User: The target is the DUF3782 domain-containing protein, from bacteria. The binder is an antibody Fv, with residues numbered sequentially along each chain and the chains marked H: and L:.
Target sequence: MVVNGKEAIAIEVKSKLSQDDVDEHLERLGKFKRLLPRYQSFNLLGAVAAMVIPGDVARYAYRKGLFVIAQSGEDLVILNDGKFKPQAW
Starting design, heavy then light chain: VH: QVQLVESGPGLVQPSQSLSITCTVSGFSSPFLYSHWVRQSPGKGLEWLGVILVSGSTHYNAAFISRLSITKDNSKSQVFFKMNSLQPNDTAVYYCDRKHLIMEDLVYWGQGTLVTVSA VL: DVLMTQSPLSLPVSLGDQASISCRSSQTVQNGDGINFLEWYLQKPGQSPKLLIYKASNLAYGVPDRFSGSGSGTDFTLKISRVEAEDLGVYYCFQSLHNPNTFGGGTKLEIK

Backbone model:
Amino acid sequence: MVVNGKEAIAIEVKSKLSQDDVDEHLERLGKFKRLLPRYQSFNLLGAVAAMVIPGDVARYAYRKGLFVIAQSGEDLVILNDGKFKPQAW
Amino acid sequence: QVQLVESGPGLVQPSQSLSITCTVSGFSSPFLYSHWVRQSPGKGLEWLGVILVSGSTHYNAAFISRLSITKDNSKSQVFFKMNSLQPNDTAVYYCDRKHLIMEDLVYWGQGTLVTVSA
Amino acid sequence: DVLMTQSPLSLPVSLGDQASISCRSSQTVQNGDGINFLEWYLQKPGQSPKLLIYKASNLAYGVPDRFSGSGSGTDFTLKISRVEAEDLGVYYCFQSLHNPNTFGGGTKLEIK
């Protein structure tokens, strides 16, 4: 998790992303502030990252308000377009 | 090569509004959040506000009644508007773009000198 | 507002000297996890500020290792082990834990 004093981002990293991985991450995001009350005033953002992301799983994560990060060769690529609005938890 | 360009008027009449657009080119990331800072001889560096990755804004209370920060991620732009300018608002205005994850990735614009006539 | 007090206001040096700049905050800038939301910037004449140190002690990419940051809570120090000509300018500390975020008044590093 990375913080800038007002926002935090929790990133789930997998080799191949499944919908179950996305759902588990969403559940952890929903519990995060209860488990760490000192972050109550922060905007919590979520991301999923993987080397392999099936297109339907990427769209699912997008619709759930997660940043979606894939590998393209040696680089990381953010799949979200400019219309994406991240969910805050 | 990353470039951060600020655009806005140089001279402003008292009580008029200031609008500055901050555009990043050569780098695109939804993880950028943007502070606005001004610098004047009398007050040094003053933080004005921030628009976060989430789109949430936080303003310095001294400016909150006349300050608006918005963004358009599709254009990699952040917009700064301040109303009711007075001569003591004369300063260099900076856009400071920071990356939420790569914490040392910090870009400052060249600054826009705004002079409010007496 | 959290007041950021820097000392000295002016620091004349000879090239090759060690330099030390202090920043003290009126409230802690350390959060409950022990993270210090304290940055150091250098502004050279005619330029925008440039990040040197983030989270009190982490050197930004491309910043020479003669720079170091230390301290915690309310008391912070920036050190330059051997001042070079490119290090001259005004140094600012900045806290980002409290709203409003606040800068120190600056320390001018200049040649004797």

Expert: Everything said here about structure and binding is what a structure prediction model expects, not something measured, and real binding may differ.

User: The first round makes the mutation H:S54N, in CDR-H2. What does the serine do, and what happens?

Expert: H:Ser54 hydrogen-bonds to the target's Glu7 through both its backbone and its side chain, and its side chain also reaches the target's Asn43. With asparagine there, predicted affinity is lower, so the starting design remains the working design. The model no longer places residue 54 with confidence. Asparagine is polar too, so lost polarity can't be the reason; its larger side chain may simply fit less well in a spot that suits serine.

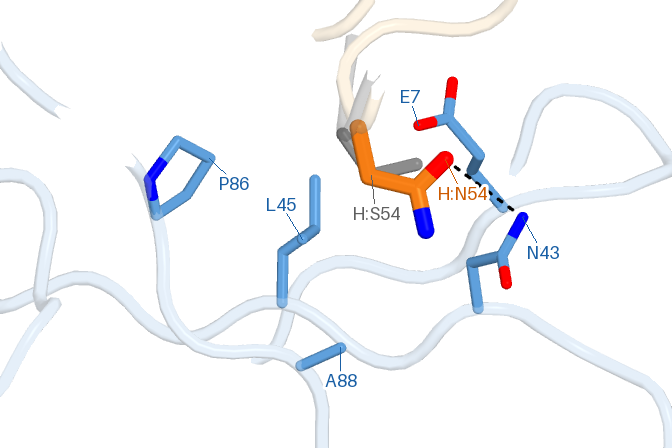
Close-up of H:S54N near the target's Glu7 and Asn43, with the old side chain in gray, the new one in orange and the target's residues in blue. Only one of the repeated predictions is pictured each time, with dashes for its possible hydrogen bonds; a bond that most other predictions lack is treated as absent in the text.

User: Next is L:D33V, in CDR-L1. What is the aspartate's job?

Expert: L:Asp33 forms a salt bridge with the target's Arg38 and a hydrogen bond to its Tyr39. The modelled interface deteriorates with valine, and the working design stays unchanged. Valine's position is uncertain in the model. The likely reason is charge: an uncharged, nonpolar side chain can neither pair with arginine nor hydrogen-bond to tyrosine.

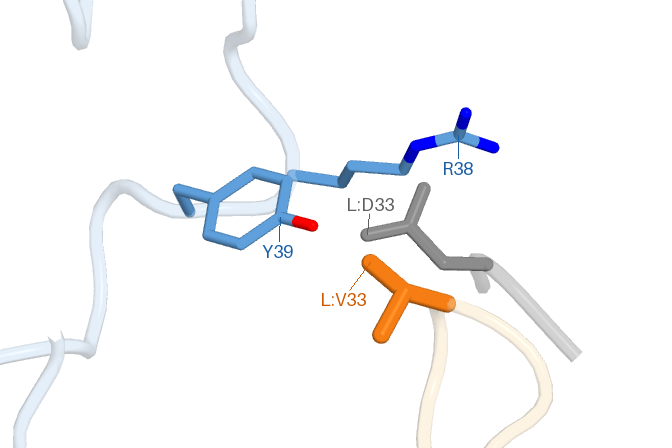
Close-up of L:D33V beside the target's Arg38 and Tyr39.

User: The third round joins two mutations, H:P30V + L:G32Y, one in CDR-H1 and one in CDR-L1. What are the old residues touching?

Expert: H:Pro30 rests against the target's Phe67 and Ile78, while L:Gly32 has only marginal contact with Arg38. Together the changes raise predicted affinity, and both are carried forward. H:Val30 keeps Phe67 but gives up Ile78, and L:Tyr32 now lies against Arg38. Nearby, H:Val53 gains contact with Glu7, and H:Asn73 and H:Ser74 both engage Gly82. A plausible gain is the tyrosine, which offers Arg38 a large aromatic surface where glycine has no side chain, but the round can't separate the two mutations.

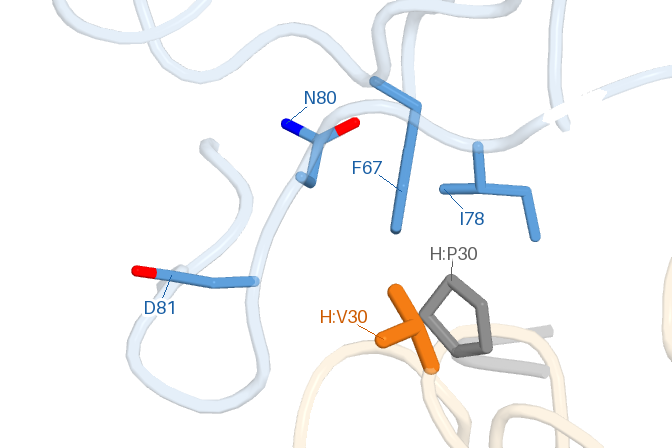
Close-up of H:P30V near the target's Phe67 and Ile78.

User: Now L:N101D, in CDR-L3. It swaps an amide for an acid of nearly the same size. Does that matter here?

Expert: L:Asn101 makes only slight contact with the target's Lys6. As aspartate, it gives a higher predicted affinity, and the mutation joins the working design. L:Asp101 forms a salt bridge with Lys6, which also gains contact with H:Val50 and a hydrogen bond from the backbone of L:Ser96. Since size hardly changes, the new negative charge facing a lysine is the probable cause.

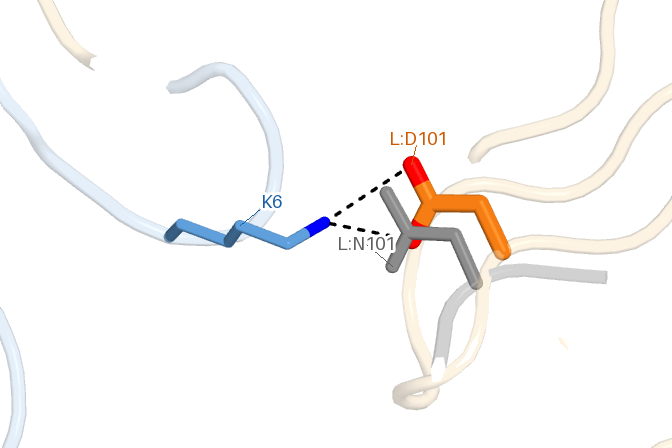
Close-up of L:N101D beside the target's Lys6.

User: H:S28N comes next, in CDR-H1. Is the serine doing anything?

Expert: Very little: H:Ser28 just grazes the target's Ile78. The modelled interface improves with asparagine, which becomes part of the working design. H:Asn28 sits against Ile78, and its side chain hydrogen-bonds to the backbone of Asn80. H:Val30 loses its own contact with Ile78, so the gain isn't free. The longer polar side chain probably helps by reaching a partner that serine doesn't.

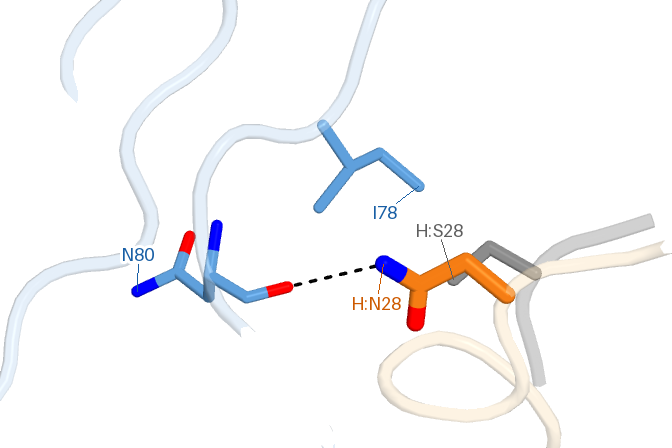
Close-up of H:S28N near the target's Ile78 and Asn80.

User: The following round enlarges two hydrophobic residues, H:V30W + H:V53L, in CDR-H1 and CDR-H2. What do the valines hold?

Expert: H:Val30 touches the target's Phe67. H:Val53 touches Leu45 and Phe67, and its backbone hydrogen-bonds to Glu7. Predicted affinity is far lower with the pair, and neither is kept. The tryptophan does gain surface, meeting Phe67, Gly82 and Phe84, and H:Leu53 keeps Leu45 and the Glu7 bond. But H:Leu53 loses Phe67, H:Asn28 loses both its contacts, and H:Asn73 loses Gly82. Crowding from the added bulk is a reasonable inference, though which mutation costs more is unresolved.

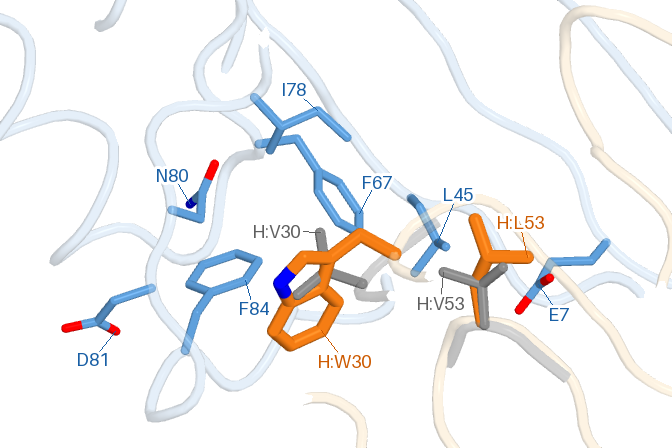
Close-up of H:V30W and H:V53L near the target's Leu45, Phe67 and Phe84.

User: What about H:H58N, in CDR-H2?

Expert: H:His58 lies against the target's Lys6. Swapping it for asparagine leaves predicted affinity about where it was, so the working design keeps histidine. H:Asn58 touches the same lysine. Both side chains are polar and mid-sized, which may be why the model barely distinguishes them.

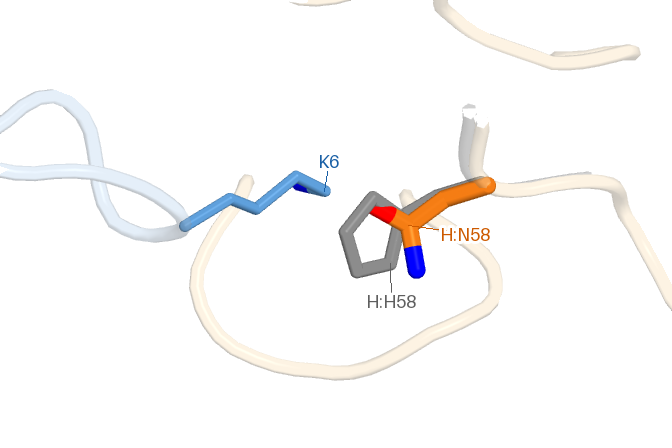
Close-up of H:H58N beside the target's Lys6.

User: Then H:F31I + H:V53Y. The first removes an aromatic ring from CDR-H1, and the second puts one into CDR-H2. What is at stake?

Expert: Much of the hydrophobic contact. H:Phe31 touches the target's Ile9, Phe67, Ile69 and Ile78, and H:Val53 covers Leu45 and Phe67 while its backbone bonds to Glu7. The modelled interface deteriorates badly, and the working design is untouched. Neither new residue is placed with confidence, so there are no reliable contacts to compare. Bulky tyrosine in valine's place is one possible cause, and the smaller residue at 31 is another; the round doesn't tell them apart.

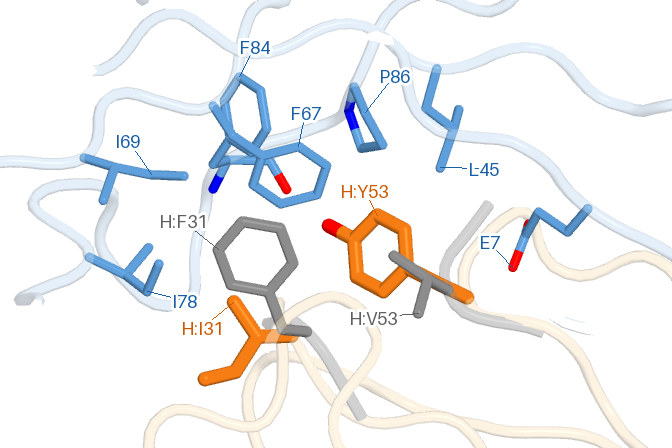
Close-up of H:F31I and H:V53Y near the target's Leu45, Phe67 and Ile78.

User: H:L52Y, also in CDR-H2, is a single mutation. What does the leucine touch?

Expert: H:Leu52 sits against the target's Lys6 and Glu7. With tyrosine, predicted affinity is lower, and leucine stays. Yet H:Tyr52 keeps both contacts and adds Asn4. The one recorded loss is H:Val50's contact with Lys6. Perhaps the large ring disturbs its neighbor, but the contacts alone don't fully account for the result.

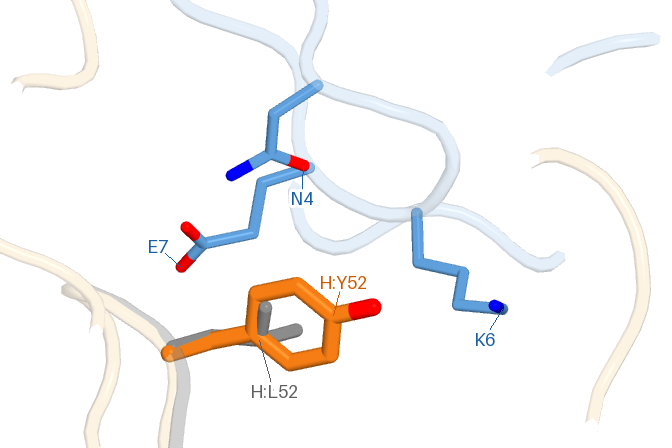
Close-up of H:L52Y near the target's Asn4, Lys6 and Glu7.

User: The next round shortens two side chains, H:N28S + H:L52S. The first returns residue 28 to its starting identity. What could be lost?

Expert: H:Asn28 touches the target's Ile78 and bonds to the backbone of Asn80, while H:Leu52 covers Lys6 and Glu7. Predicted affinity falls a long way, and both mutations are dropped. H:Ser28 only skims Ile78. H:Ser52 hydrogen-bonds to Glu7 but no longer lies against it or Lys6, and H:Ser54 loses some contact with Asn43. Serine is probably too small to replace leucine's hydrophobic cover, though the loss at residue 28 may contribute as well.

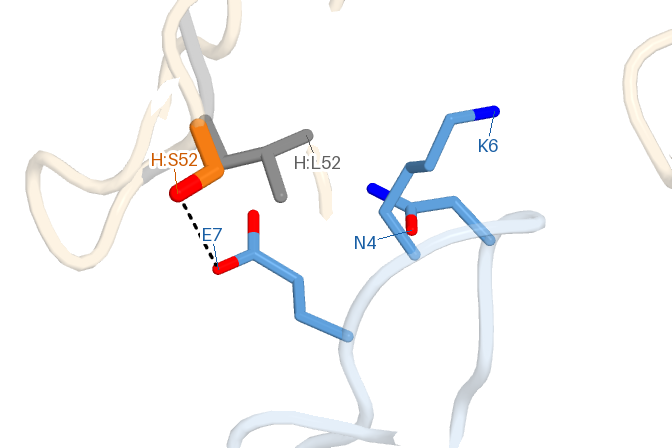
Close-up of H:L52S near the target's Lys6 and Glu7.

User: Now H:N28Y + H:Y33H, both in CDR-H1. What does each original residue contribute?

Expert: H:Asn28 supplies the contact with the target's Ile78 and the bond to the backbone of Asn80, and H:Tyr33 touches Asn4. The modelled interface deteriorates, leaving the working design as it was. H:Tyr28 turns up against Asp81 instead, without the bond, while H:His33 still meets Asn4. H:Phe31 loses Ile9, and H:Asn73 loses Gly82. Tyrosine may be too large for asparagine's place, but with two mutations that stays tentative.

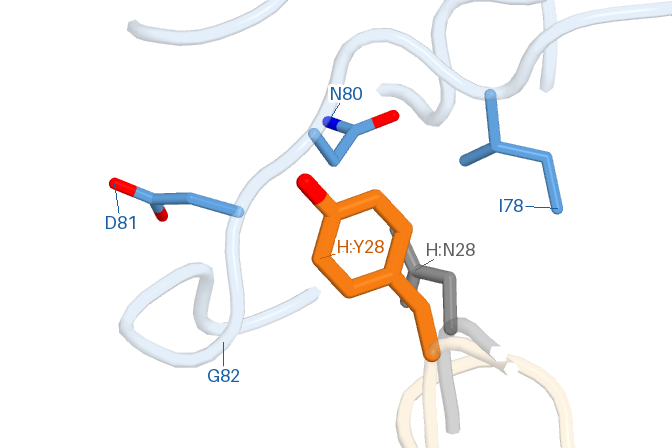
Close-up of H:N28Y near the target's Ile78, Asn80 and Asp81.

User: H:V50F adds bulk in CDR-H2. What is the valine's role?

Expert: H:Val50 rests against the target's Lys6. Phenylalanine brings a lower predicted affinity, so valine remains. H:Phe50 still touches Lys6, but H:His58 no longer does. The bigger aromatic side chain likely takes up space its neighbor was using, so one contact is kept at the expense of another.

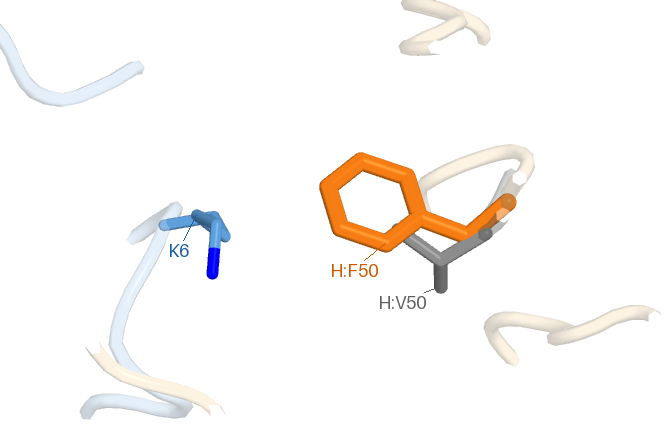
Close-up of H:V50F beside the target's Lys6.

User: Another pair, H:L52I + L:D33S, alters CDR-H2 and CDR-L1. One is a subtle change of shape, and the other removes a charge. How does it fare?

Expert: H:Leu52 covers the target's Lys6 and Glu7; L:Asp33 has its salt bridge with Arg38 and its bond to Tyr39. The pair lowers predicted affinity and isn't adopted. H:Ile52 keeps both of leucine's contacts, and L:Ser33 keeps the Tyr39 bond but not the salt bridge. H:Ser54 also loses some contact with Asn43. The missing charge opposite arginine is the likeliest cost, although isoleucine can't be cleared.

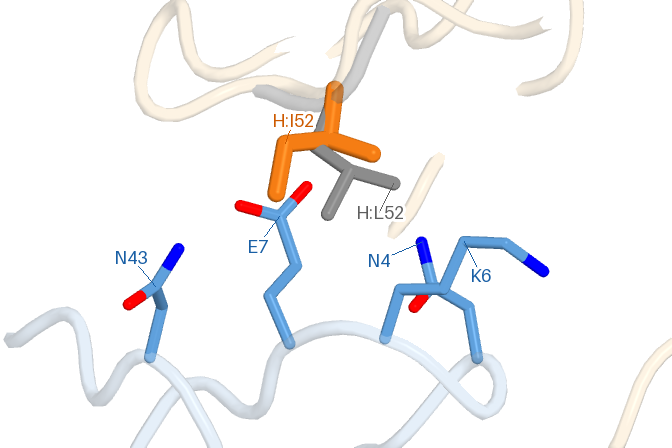
Close-up of H:L52I near the target's Lys6, Glu7 and Asn43.

User: And H:L52N + L:S96L, in CDR-H2 and CDR-L3? Here a hydrophobic residue turns polar and a polar one turns hydrophobic.

Expert: H:Leu52 again spans the target's Lys6 and Glu7, while L:Ser96 bonds to Lys6 through its backbone. The outcome is a lower predicted affinity, with no change to the working design. H:Asn52 keeps Glu7 but drops Lys6, and L:Leu96 merely brushes Asn4, Gly5 and Lys6, its backbone bond gone. H:Val30 regains Ile78, but H:Ser54 loses some contact with Asn43. Both sites lose hold of Lys6, probably the main cost, and the blame can't be divided.

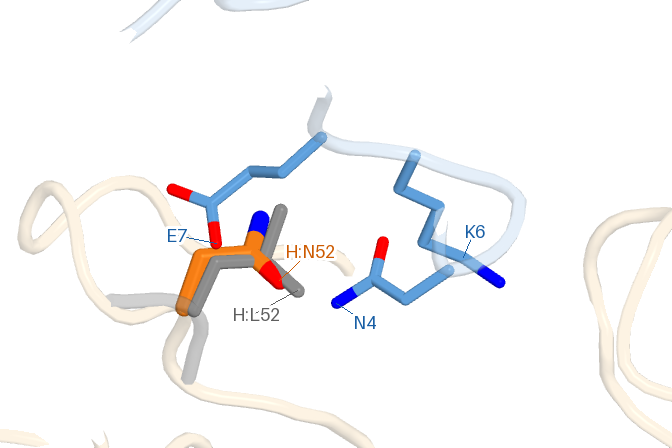
Close-up of H:L52N near the target's Lys6 and Glu7.

User: H:F31L + H:L100M changes two hydrophobic residues, in CDR-H1 and CDR-H3. What do they cover beforehand?

Expert: H:Phe31 touches the target's Ile9, Phe67, Ile69 and Ile78; H:Leu100 touches Asn4 and Ile9. Predicted affinity is much higher with the two together, and both enter the working design. H:Leu31 retains only Phe67 and Ile78, whereas H:Met100 reaches Val3, Asn4, Glu7, Ala8 and Ile9. H:Asn28 also gains a bond to the backbone of Ile78. Methionine's long, flexible side chain plausibly accounts for the wider contact, but the mutations aren't tested apart.

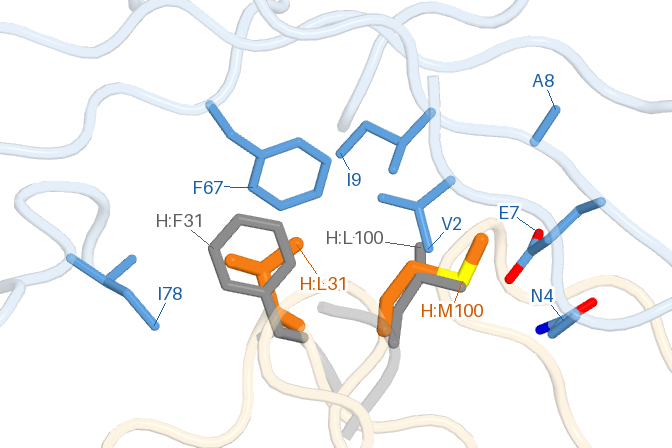
Close-up of H:F31L and H:L100M near the target's Asn4, Ile9, Phe67 and Ile78.

User: Residue 52 comes up again with H:L52M. Does methionine suit it?

Expert: The leucine's contacts are the target's Lys6 and Glu7, and methionine makes the same ones. Predicted affinity is essentially unchanged, so leucine stays in the working design. The two side chains are both hydrophobic and similar in size, which fits the near tie.

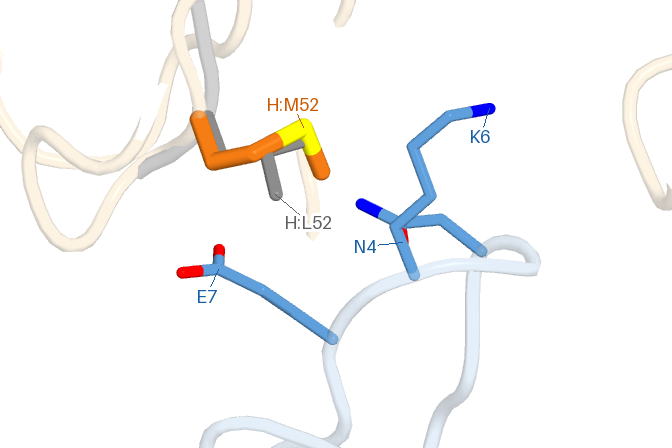
Close-up of H:L52M near the target's Lys6 and Glu7.

User: What does H:S56R do, in CDR-H2?

Expert: H:Ser56 hydrogen-bonds to the target's Asn43. The arginine version comes out level with the working design in predicted affinity, and serine is retained. H:Arg56 lies against Asn43 without that bond. Broader contact from a larger side chain may offset the lost hydrogen bond.

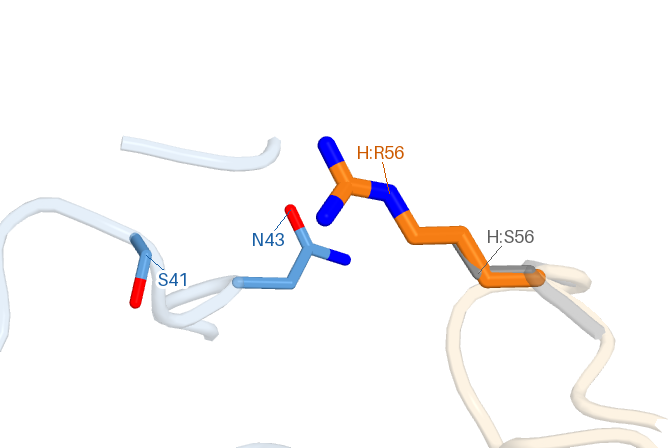
Close-up of H:S56R beside the target's Asn43.

User: Which design stands as the best overall?

Expert: It is the one carrying H:S28N, H:P30V, H:F31L, H:L100M, L:G32Y and L:N101D. Its predicted affinity is far higher than the starting design's, and the model is confident of its interface.
Final design, heavy then light chain: VH: QVQLVESGPGLVQPSQSLSITCTVSGFNSVLLYSHWVRQSPGKGLEWLGVILVSGSTHYNAAFISRLSITKDNSKSQVFFKMNSLQPNDTAVYYCDRKHMIMEDLVYWGQGTLVTVSA VL: DVLMTQSPLSLPVSLGDQASISCRSSQTVQNYDGINFLEWYLQKPGQSPKLLIYKASNLAYGVPDRFSGSGSGTDFTLKISRVEAEDLGVYYCFQSLHNPDTFGGGTKLEIK

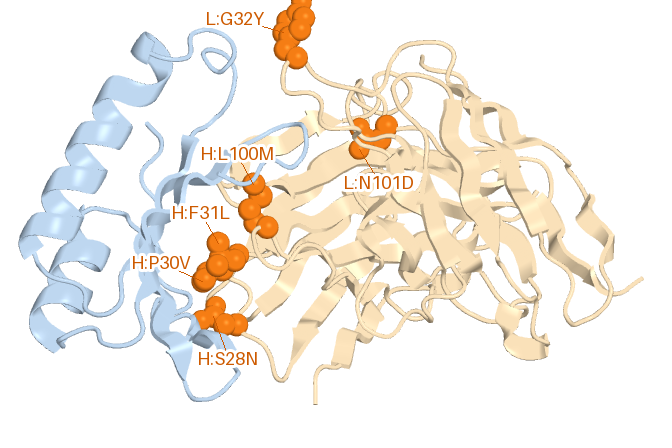
The whole final complex, with the target in pale blue, the binder in pale orange and the side chains that differ from the start as orange spheres.

User: So what does this target want from a binder?

Expert: The predictions favor hydrophobic heavy-chain residues over the target's nonpolar surface, and acids on the light chain facing its basic residues.

In CDR-H1, residue 28 favors asparagine, which bonds to the target's backbone around Ile78 and Asn80; serine and tyrosine make fewer of these contacts. Residues 30 and 31 suit modest hydrophobic side chains against Phe67, with H:Leu31 also meeting Ile78. The evidence there comes only from paired mutations, so it is suggestive.

In CDR-H2, residue 52 wants leucine or methionine over Lys6 and Glu7. Tyrosine does worse alone, and serine, asparagine and isoleucine do worse in pairs. Valine is the better choice at 50, and probably at 53, where larger residues appear only in losing pairs. Serine at 54 is worth keeping for Glu7 and Asn43. Residues 56 and 58 are more tolerant.

In CDR-H3, methionine at 100 covers the stretch from Val3 to Ile9, although its benefit isn't separated from that of H:F31L.

On the light chain, aspartate at 33 answers Arg38 and aspartate at 101 answers Lys6; the first loses out to valine's neutrality when tested alone, and the second gains over asparagine alone. Tyrosine at 32 may add contact with Arg38. L:Phe37 and L:Lys55 also touch the target around Val3, but no mutation tests them.

What to avoid, on these predictions, is removing the charge opposite Arg38, shrinking residue 52 to a small polar side chain, or forcing bulk into CDR-H2 at 50 and 53. Added contact isn't enough in itself: H:Trp30 and H:Tyr52 both reach more of the target, yet the designs carrying them are predicted to bind less well.